Mutations in a nanobody designed against a bacterial helix-turn-helix protein

The target is a bacterial helix-turn-helix domain-containing protein, possibly represented here by a single domain. The site combines helical surfaces with adjoining loops, where aliphatic side chains lie among charged, mostly acidic ones.

Target sequence: MNLGDIGTYIRERRRVLGITLKDLAELSGIGINTLNKIELGQANPTFRILMELFDVLGLEMSLSPKRTDVMKGPES

Starting nanobody (VHH), 115 residues: QVQLQESGGGLVQPGGSLRLSCAASGSISSFRQMGWYRQPPGKQREWVATIFNSGVIKYADSVKGRFAISRDNAKNTVYLQMNDLKPEDTAVYYCNAVRGRSASWGQGTQVTVSS

Predicted structure:
């Protein structure tokens, strides 16, 4: 997952809610130019900024351990 | 599907008040957030106010101090109390509600502020 993936998800979530970029800026308290760059994957927002966006968009972030692939033995 | 129905719109003089209602067909305690948006004549729809299931409330700057959003879970209804109305508040007002991945929108109620 990279900043482009996160930005795309934020934009799609905003569209599901039916709100404009201006609406999100006002709701979140984040500048509209910053939000535009975030949605395009062209900003490196702080964790605080991301958490505020996720809160107003009804998103959450979770961590999980990477799955350990079962090592295959010698080619059987 | 949750259905939303707005009511309480009408014609009012500048400085007047109106209270909008948004009745839901199901329990509003299941929504993460409910809010009000408005579409002024010839303009894009814009956000007005949101109430979250946590009780957090947020307002657009243009309505702070004049509008108050509230909810009544027993009646499955969200309200928008609009005071000190101005001609620029003229719009169709829409209620919206969010649960999970989807949002529901009402049909809208007309508010006209004119002398």
């Amino acid at each position: 997952m990279n900043l482009g993936d996160i930005g795309t998800y934020i934009r799609e979530r905003r569209r599901v809610l039916g709100i404009t970029l201006k609406d999100l800026a006002e709701l979140s308290g984040i500048g509209i130019n910053t939000l535009n760059k975030i949605e395009l994957g062209q900003a490196n927002p702080t964790f605080r900024i991301l958490m505020e966006l996720f809160d107003v968009l009804g998103l959450e972030m979770s961590l999980s351990p990477k799955r350990t692939d079962v090592m295959k033995g010698p080619e059987s | 599907q949750v259905q939303l129905q707005e009511s309480g719109g009408g014609l009012v003089q500048p400085g007047g008040s109106l209270r909008l209602s948004c009745a839901a067909s199901g329990s509003i305690s299941s929504f993460r957030q409910m809010g009000w948006y408005r579409q002024p004549p010839g303009k894009q729809r814009e956000w007005v106010a949101t109430i979250f299931n946590s009780g957090v409330i947020k307002y657009a700057d243009s309505v702070k101090g004049r509008f108050a959003i509230s909810r009544d879970n027993a009646k499955n209804t969200v309200y928008l109390q609009m005071n000190d109305l101005k001609p620029e508040d003229t719009a169709v007002y829409y209620c919206n509600a969010v649960r999970g991945r989807s949002a529901s929108w009402g049909q809208g109620t007309q508010v006209t502020v004119s002398s």

Numbering runs sequentially along each chain and follows no antibody scheme. All structures and binding outcomes described here are computed, and none has been measured.

At the start, binder framework residues Y37 and W105 lie against target I19 and G18, respectively, and binder R45 hydrogen-bonds to the G18 backbone. Binder W47 covers target D23, E26 and L27. From the binder's variable loops, R32 in CDR1 meets target D55, F52 and K58 in CDR2 together reach target L27, E52 and V56, and V98, G100 and A103 in CDR3 meet target R13 or L17. Each design is made from, and compared with, the best so far, called the incumbent.

Design 1 changes R to Y at position 32, in CDR1. The predicted effect on binding is strongly positive. Arginine forms a salt bridge with target D55 and a hydrogen bond to its backbone. Tyrosine gives up the salt bridge, keeps the hydrogen bond and packs against target D55 and G58, suggesting that a broad ring suits this spot better than a charge. This design becomes the incumbent.

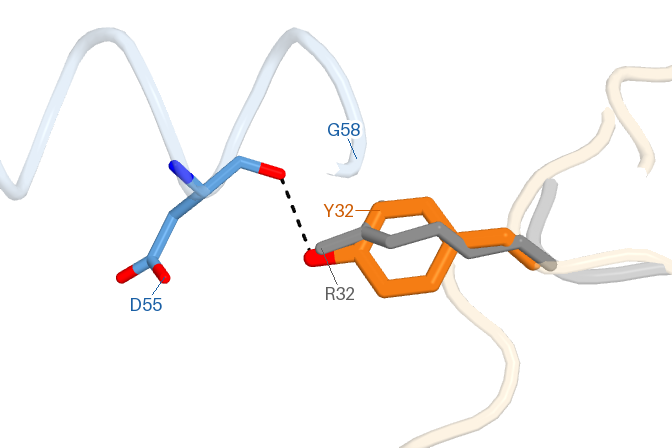
R to Y at position 32, with the old side chain gray, the new one orange, and target D55 and G58 blue. Only one of the repeated predictions is pictured each time, with dashes for its possible hydrogen bonds; only those that persist from model to model count as bonds in the text.

Design 2 combines R to S at position 101 with A to G at position 103, both in CDR3. The prediction is reduced binding. Either residue at 101 only grazes target R13 and V16. Glycine lacks the methyl group that alanine rests on target L17, and binder D61 loses a backbone hydrogen bond to target E26. Lost packing is a plausible cause, though neither mutation is tested alone.

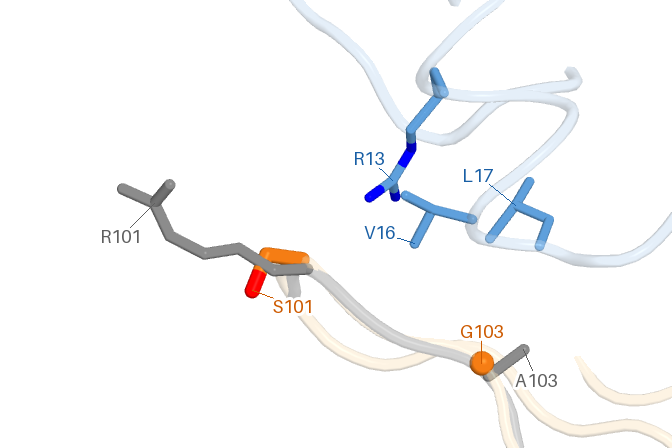
A to G at position 103 and R to S at position 101, with target R13, V16 and L17.

Design 3, with F to N at position 52 in CDR2 and G to D at position 100 in CDR3, is expected to have severely compromised binding. In the incumbent, F52 lies against target V56 and the G100 backbone hydrogen-bonds to target R13. The variant cannot be placed reliably on the target, so any cost of trading the hydrophobic ring for an amide is an inference.

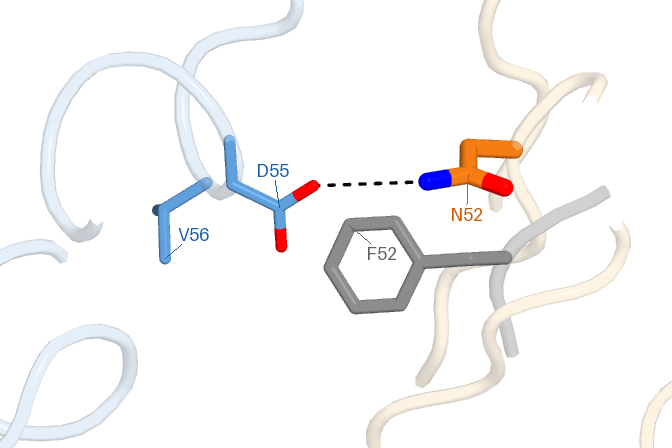
F to N at position 52, with target D55 and V56.

For design 4, N to G at position 96 and R to I at position 101, computed binding is much weaker. Binder N96, in CDR3, only brushes target L17, and glycine makes no lasting contact, while position 101 stays peripheral. Binder A103 also stops packing against L17, which may reflect a change in the shape of the loop.

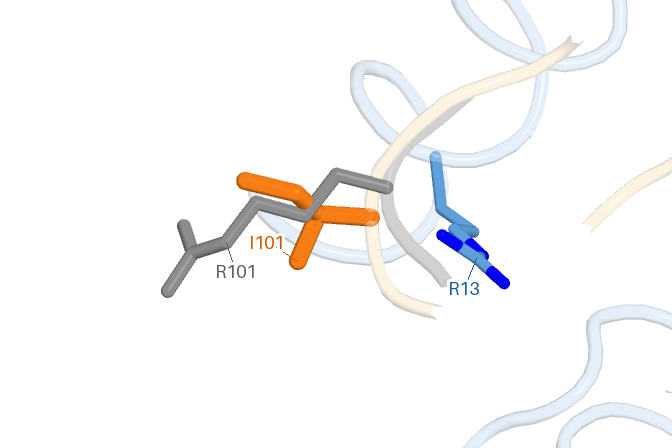
R to I at position 101, with target R13.

Design 5 carries Y to N at position 32 and G to D at position 100, and its predicted affinity sinks below the incumbent's. Asparagine loses tyrosine's hold on target D55 and G58 and scarcely reaches target R13. Aspartate keeps the backbone hydrogen bond to R13. A new hydrogen bond from binder Q33 to the backbone of target V56 apparently does not compensate.

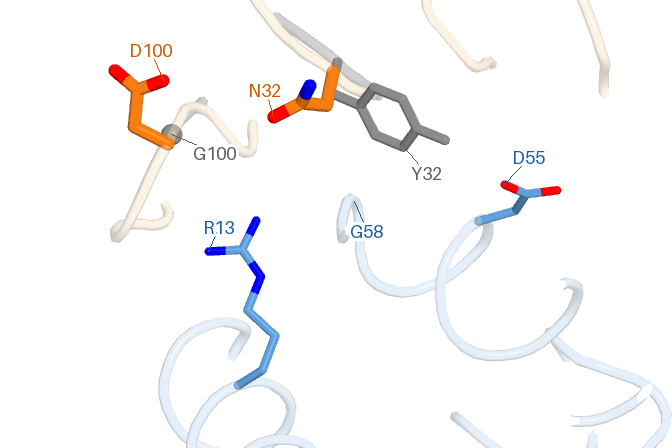
Y to N at position 32 and G to D at position 100, with target R13, D55 and G58.

In design 6, with Y to L at position 32 and S to K at position 102, modelled binding suffers greatly. Leucine only skims target R13 and G58 and makes no hydrogen bond to target D55, hinting that hydrophobicity alone is insufficient here. In CDR3, lysine loses serine's faint contact with target R13 and V16.

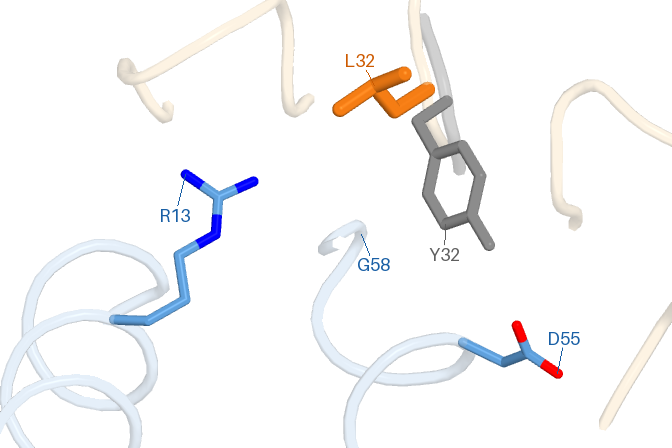
Y to L at position 32, with target R13, D55 and G58.

Design 7 pairs N to Y at position 96 with S to N at position 102. The predicted effect is about neutral. Tyrosine hydrogen-bonds to the backbone of target L17 and packs against target I19, while position 102 remains marginal. Binder Q33 and R101 gain hydrogen bonds to target V56 and R13, respectively, but binder W105 loses its packing on target G18. Gains and losses may cancel, and neither mutation is kept.

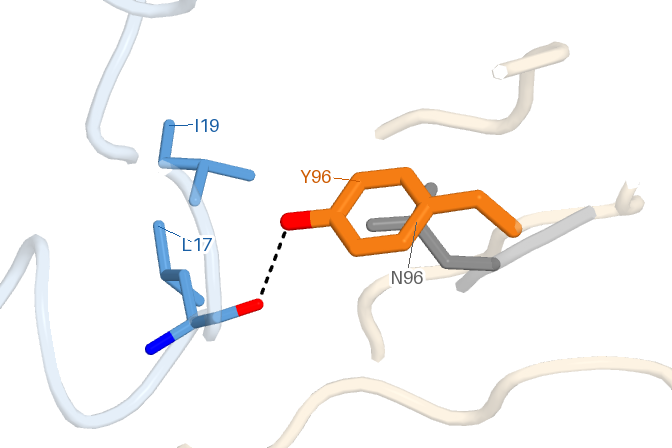
N to Y at position 96, with target L17 and I19.

Design 8 introduces Y to R at position 32 and A to N at position 103. The prediction is sharply reduced binding, with no dependable model of the complex. The first mutation reverses the favorable change of design 1. The second puts a polar amide where alanine meets hydrophobic target L17, but its share of the loss is unknown.

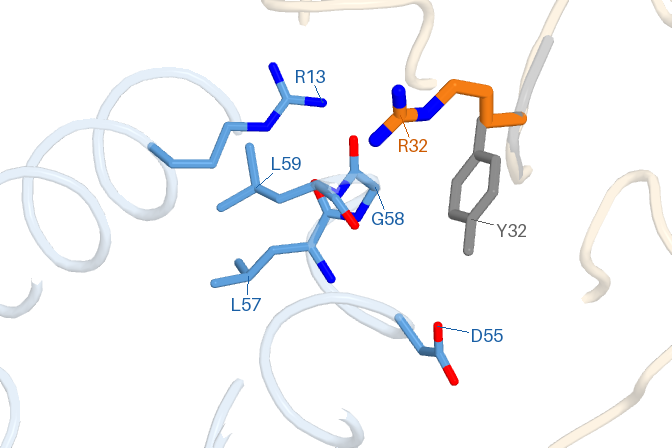
Y to R at position 32, laid onto the earlier design's pose, with target R13, D55, L57, G58 and L59.

With R to I at position 101 and A to F at position 103, design 9 is expected to bind far less well. Its position on the target is uncertain. A phenyl ring may be too large for the space alanine occupies beside target L17, although the isoleucine, shared with design 4, could also be responsible.

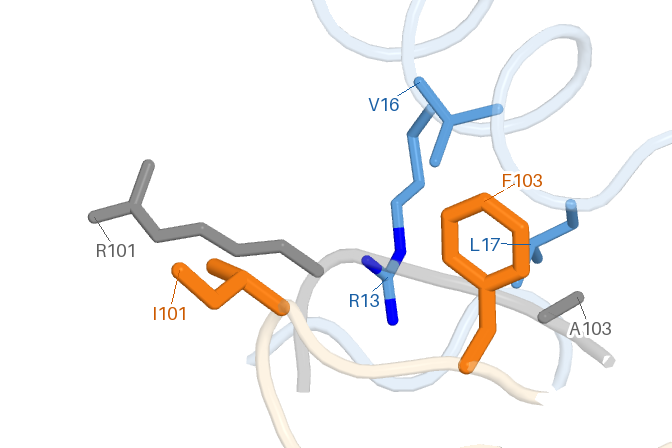
A to F at position 103 and R to I at position 101, with target R13, V16 and L17.

For design 10, T to V at position 50 and F to D at position 52, both in CDR2, computed binding is much weaker. T50 lightly touches target L27 in the incumbent, and no trustworthy arrangement emerges for the variant. Aspartate would replace the ring on target V56 with a negative charge near acidic target D55, probably a poor match.

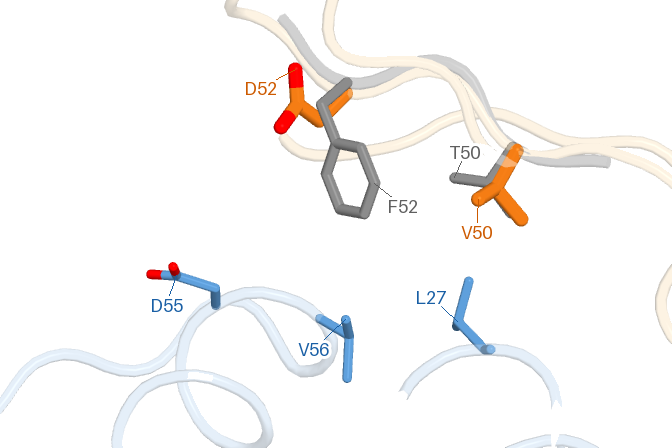
F to D at position 52 and T to V at position 50, laid onto the earlier design's pose, with target L27, D55 and V56.

Design 11 carries F to W at position 52 and G to E at position 100, and its predicted affinity falls below the incumbent's. Tryptophan retains target V56, reaches target L27 and hydrogen-bonds to the backbone of target D55. Glutamate keeps the backbone bond to target R13, binder R99 adds another, and binder R45 gains a salt bridge with target D23. However, binder Y32, W47 and K58 lose packing on target D55, D23 and L27, respectively, so the larger ring may gain contacts at the expense of others.

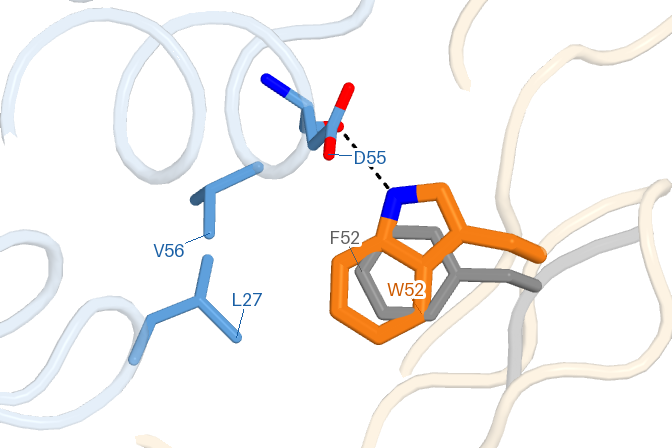
F to W at position 52, with target L27, D55 and V56.

In design 12, with Y to H at position 32 and S to I at position 102, modelled binding suffers heavily. Histidine preserves the hydrogen bond to the backbone of target D55 and the contact with target G58, but no longer packs against D55. Isoleucine finds no stable partner. The smaller ring may cover too little surface, though the two effects cannot be separated.

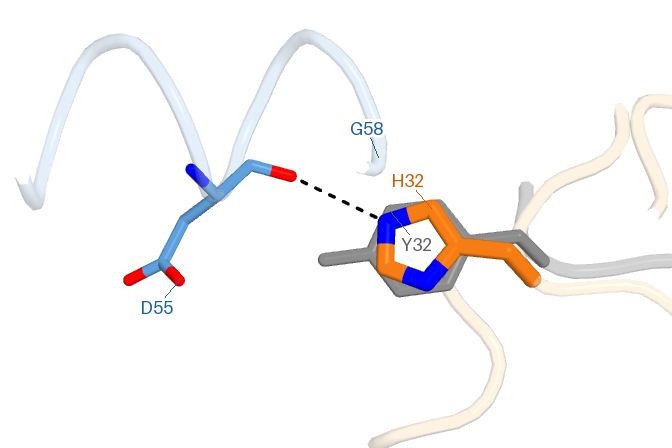
Y to H at position 32, with target D55 and G58.

Design 13 changes Q to R at position 33, in CDR1, and R to S at position 101. The predicted effect is strongly negative. Glutamine lies loosely near target L27, V56 and G58, whereas arginine hydrogen-bonds to that valine's backbone. Position 101 remains peripheral. Binder F52 loses its packing on target V56, which may outweigh the new bond.

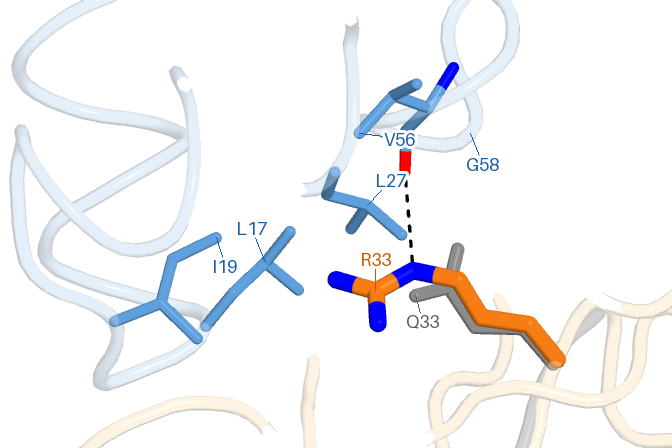
Q to R at position 33, with target L17, I19, L27, V56 and G58.

Design 14 has a single mutation, F to S at position 52. The prediction is greatly reduced binding, and the complex cannot be modelled with confidence. This result isolates position 52, where a small polar side chain presumably cannot cover target V56 as the phenyl ring does.

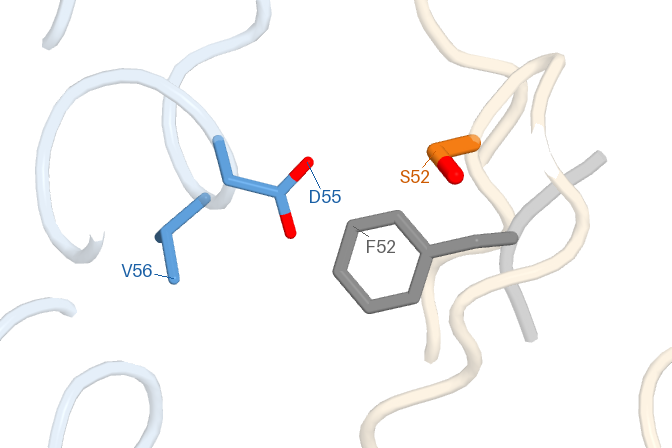
F to S at position 52, with target D55 and V56.

With Y to S at position 32 alone, design 15 is expected to have badly compromised binding. Serine merely grazes target G58 and loses both the packing and the hydrogen bond at target D55, probably because it is too short. The backbone hydrogen bond between binder D61 and target E26 also disappears.

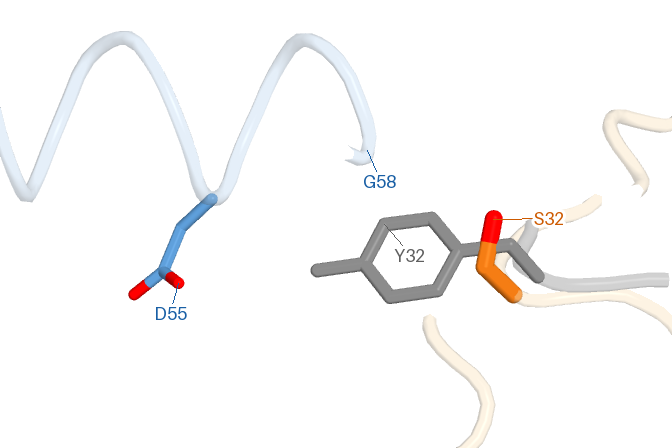
Y to S at position 32, with target D55 and G58.

For design 16, Y to K at position 32 and S to T at position 102, computed binding is far weaker. No reliable contacts can be assigned to either new residue. Lysine could in principle pair with target D55, but the result agrees with design 1 in suggesting that charge does not replace tyrosine's packing. Threonine may also contribute.

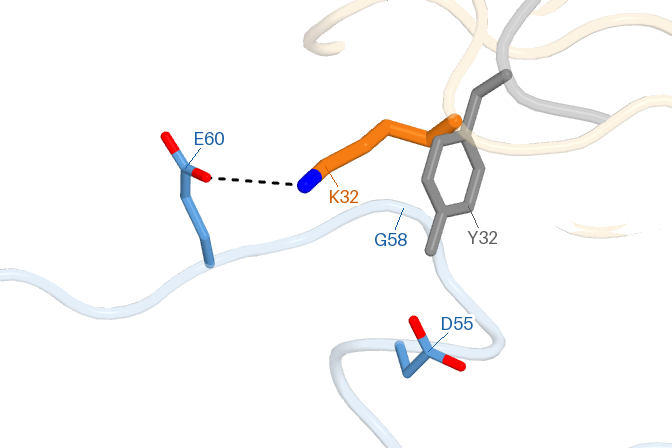
Y to K at position 32, with target D55, G58 and E60.

Design 17 carries V to R at binder position 56, in CDR2, and G to E at position 100, and its predicted affinity rises above the incumbent's. The binder's valine has no steady contact, whereas the long, positive arginine forms salt bridges with target E52 and D55. Glutamate retains the backbone bond to target R13. Binder Y32 gains a further hydrogen bond to D55, while binder D61 loses its bond to target E26. As in design 11, which shares the glutamate, binder R45 pairs with target D23 and binder R99 bonds to R13. Arginine's salt bridges are a plausible, though not isolated, cause. Both mutations pass into the new incumbent.

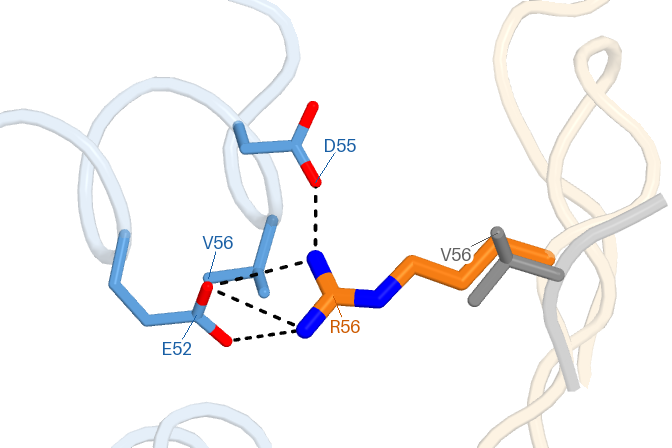
V to R at binder position 56, with target E52, D55 and V56.

In design 18, with K to Y at position 58 in CDR2, modelled binding suffers greatly. Lysine packs against target L27 and V56, hydrogen-bonds to the L27 backbone and forms a salt bridge with target E52. The variant has no convincing placement, presumably because a rigid, neutral ring cannot reproduce this combination of flexible stem and charged tip.

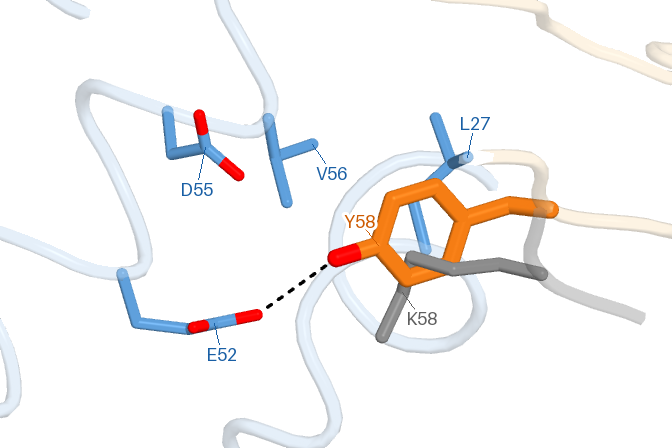
K to Y at position 58, with target L27, E52, D55 and V56.

Design 19 combines F to L at position 52 with R to N at position 56. The predicted effect is strongly negative. Leucine still packs against target V56 and adds target D55, but asparagine loses the salt bridges to target E52 and D55. Binder K58 also loses its hydrogen bond to target L27. New contacts from binder Q33 to target V56 and binder T50 to L27 apparently fall short. Lost charge pairing may explain the result, although leucine could share the cost.

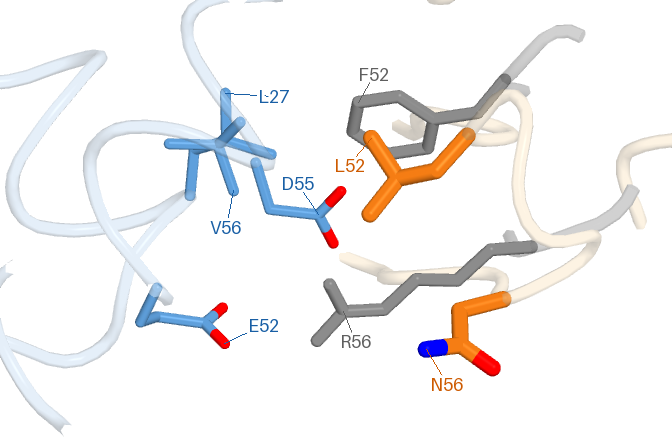
F to L at position 52 and R to N at position 56, with target L27, E52, D55 and V56.

The best design overall is design 17, which carries R to Y at position 32, V to R at position 56 and G to E at position 100. It is predicted to bind far better than the start, with moderate confidence in the modelled interface.

Final sequence: QVQLQESGGGLVQPGGSLRLSCAASGSISSFYQMGWYRQPPGKQREWVATIFNSGRIKYADSVKGRFAISRDNAKNTVYLQMNDLKPEDTAVYYCNAVRERSASWGQGTQVTVSS

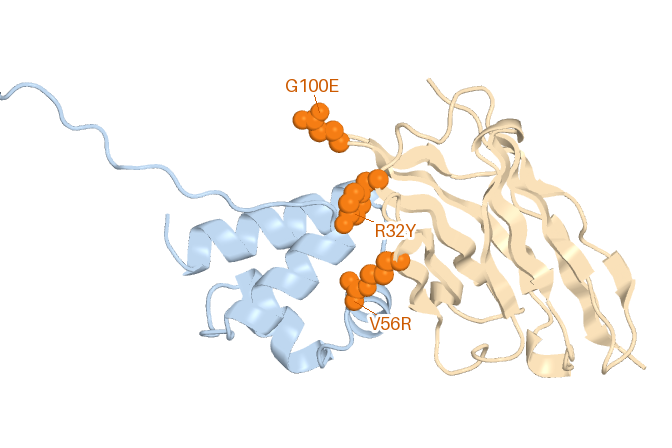
The final complex, with the target pale blue, the binder pale orange and side chains that differ from the start as orange spheres.

The predictions favor a binder that covers the target's hydrophobic side chains and pairs with the acids beside them. The clearest preferences, each supported by a single mutation, are tyrosine at binder position 32 against target D55 and G58, phenylalanine at 52 against target V56, and lysine at 58 spanning target L27 and E52. Arginine at binder position 56, facing target E52 and D55, is favored together with glutamate at 100, which meets target R13 through its backbone. Binder V98 and A103 provide compact hydrophobic contact with target L17, while the unvaried framework residues Y37, R45, W47 and W105 cover the target from L17 to L27.

The predictions disfavor smaller or positively charged replacements at binder position 32, small polar residues at 52, and loss of the lysine at 58. With less certainty, because the mutations come in pairs, they also disfavor tryptophan at 52 and replacing alanine at 103. Added contacts tend to bring no predicted benefit when established packing is lost elsewhere.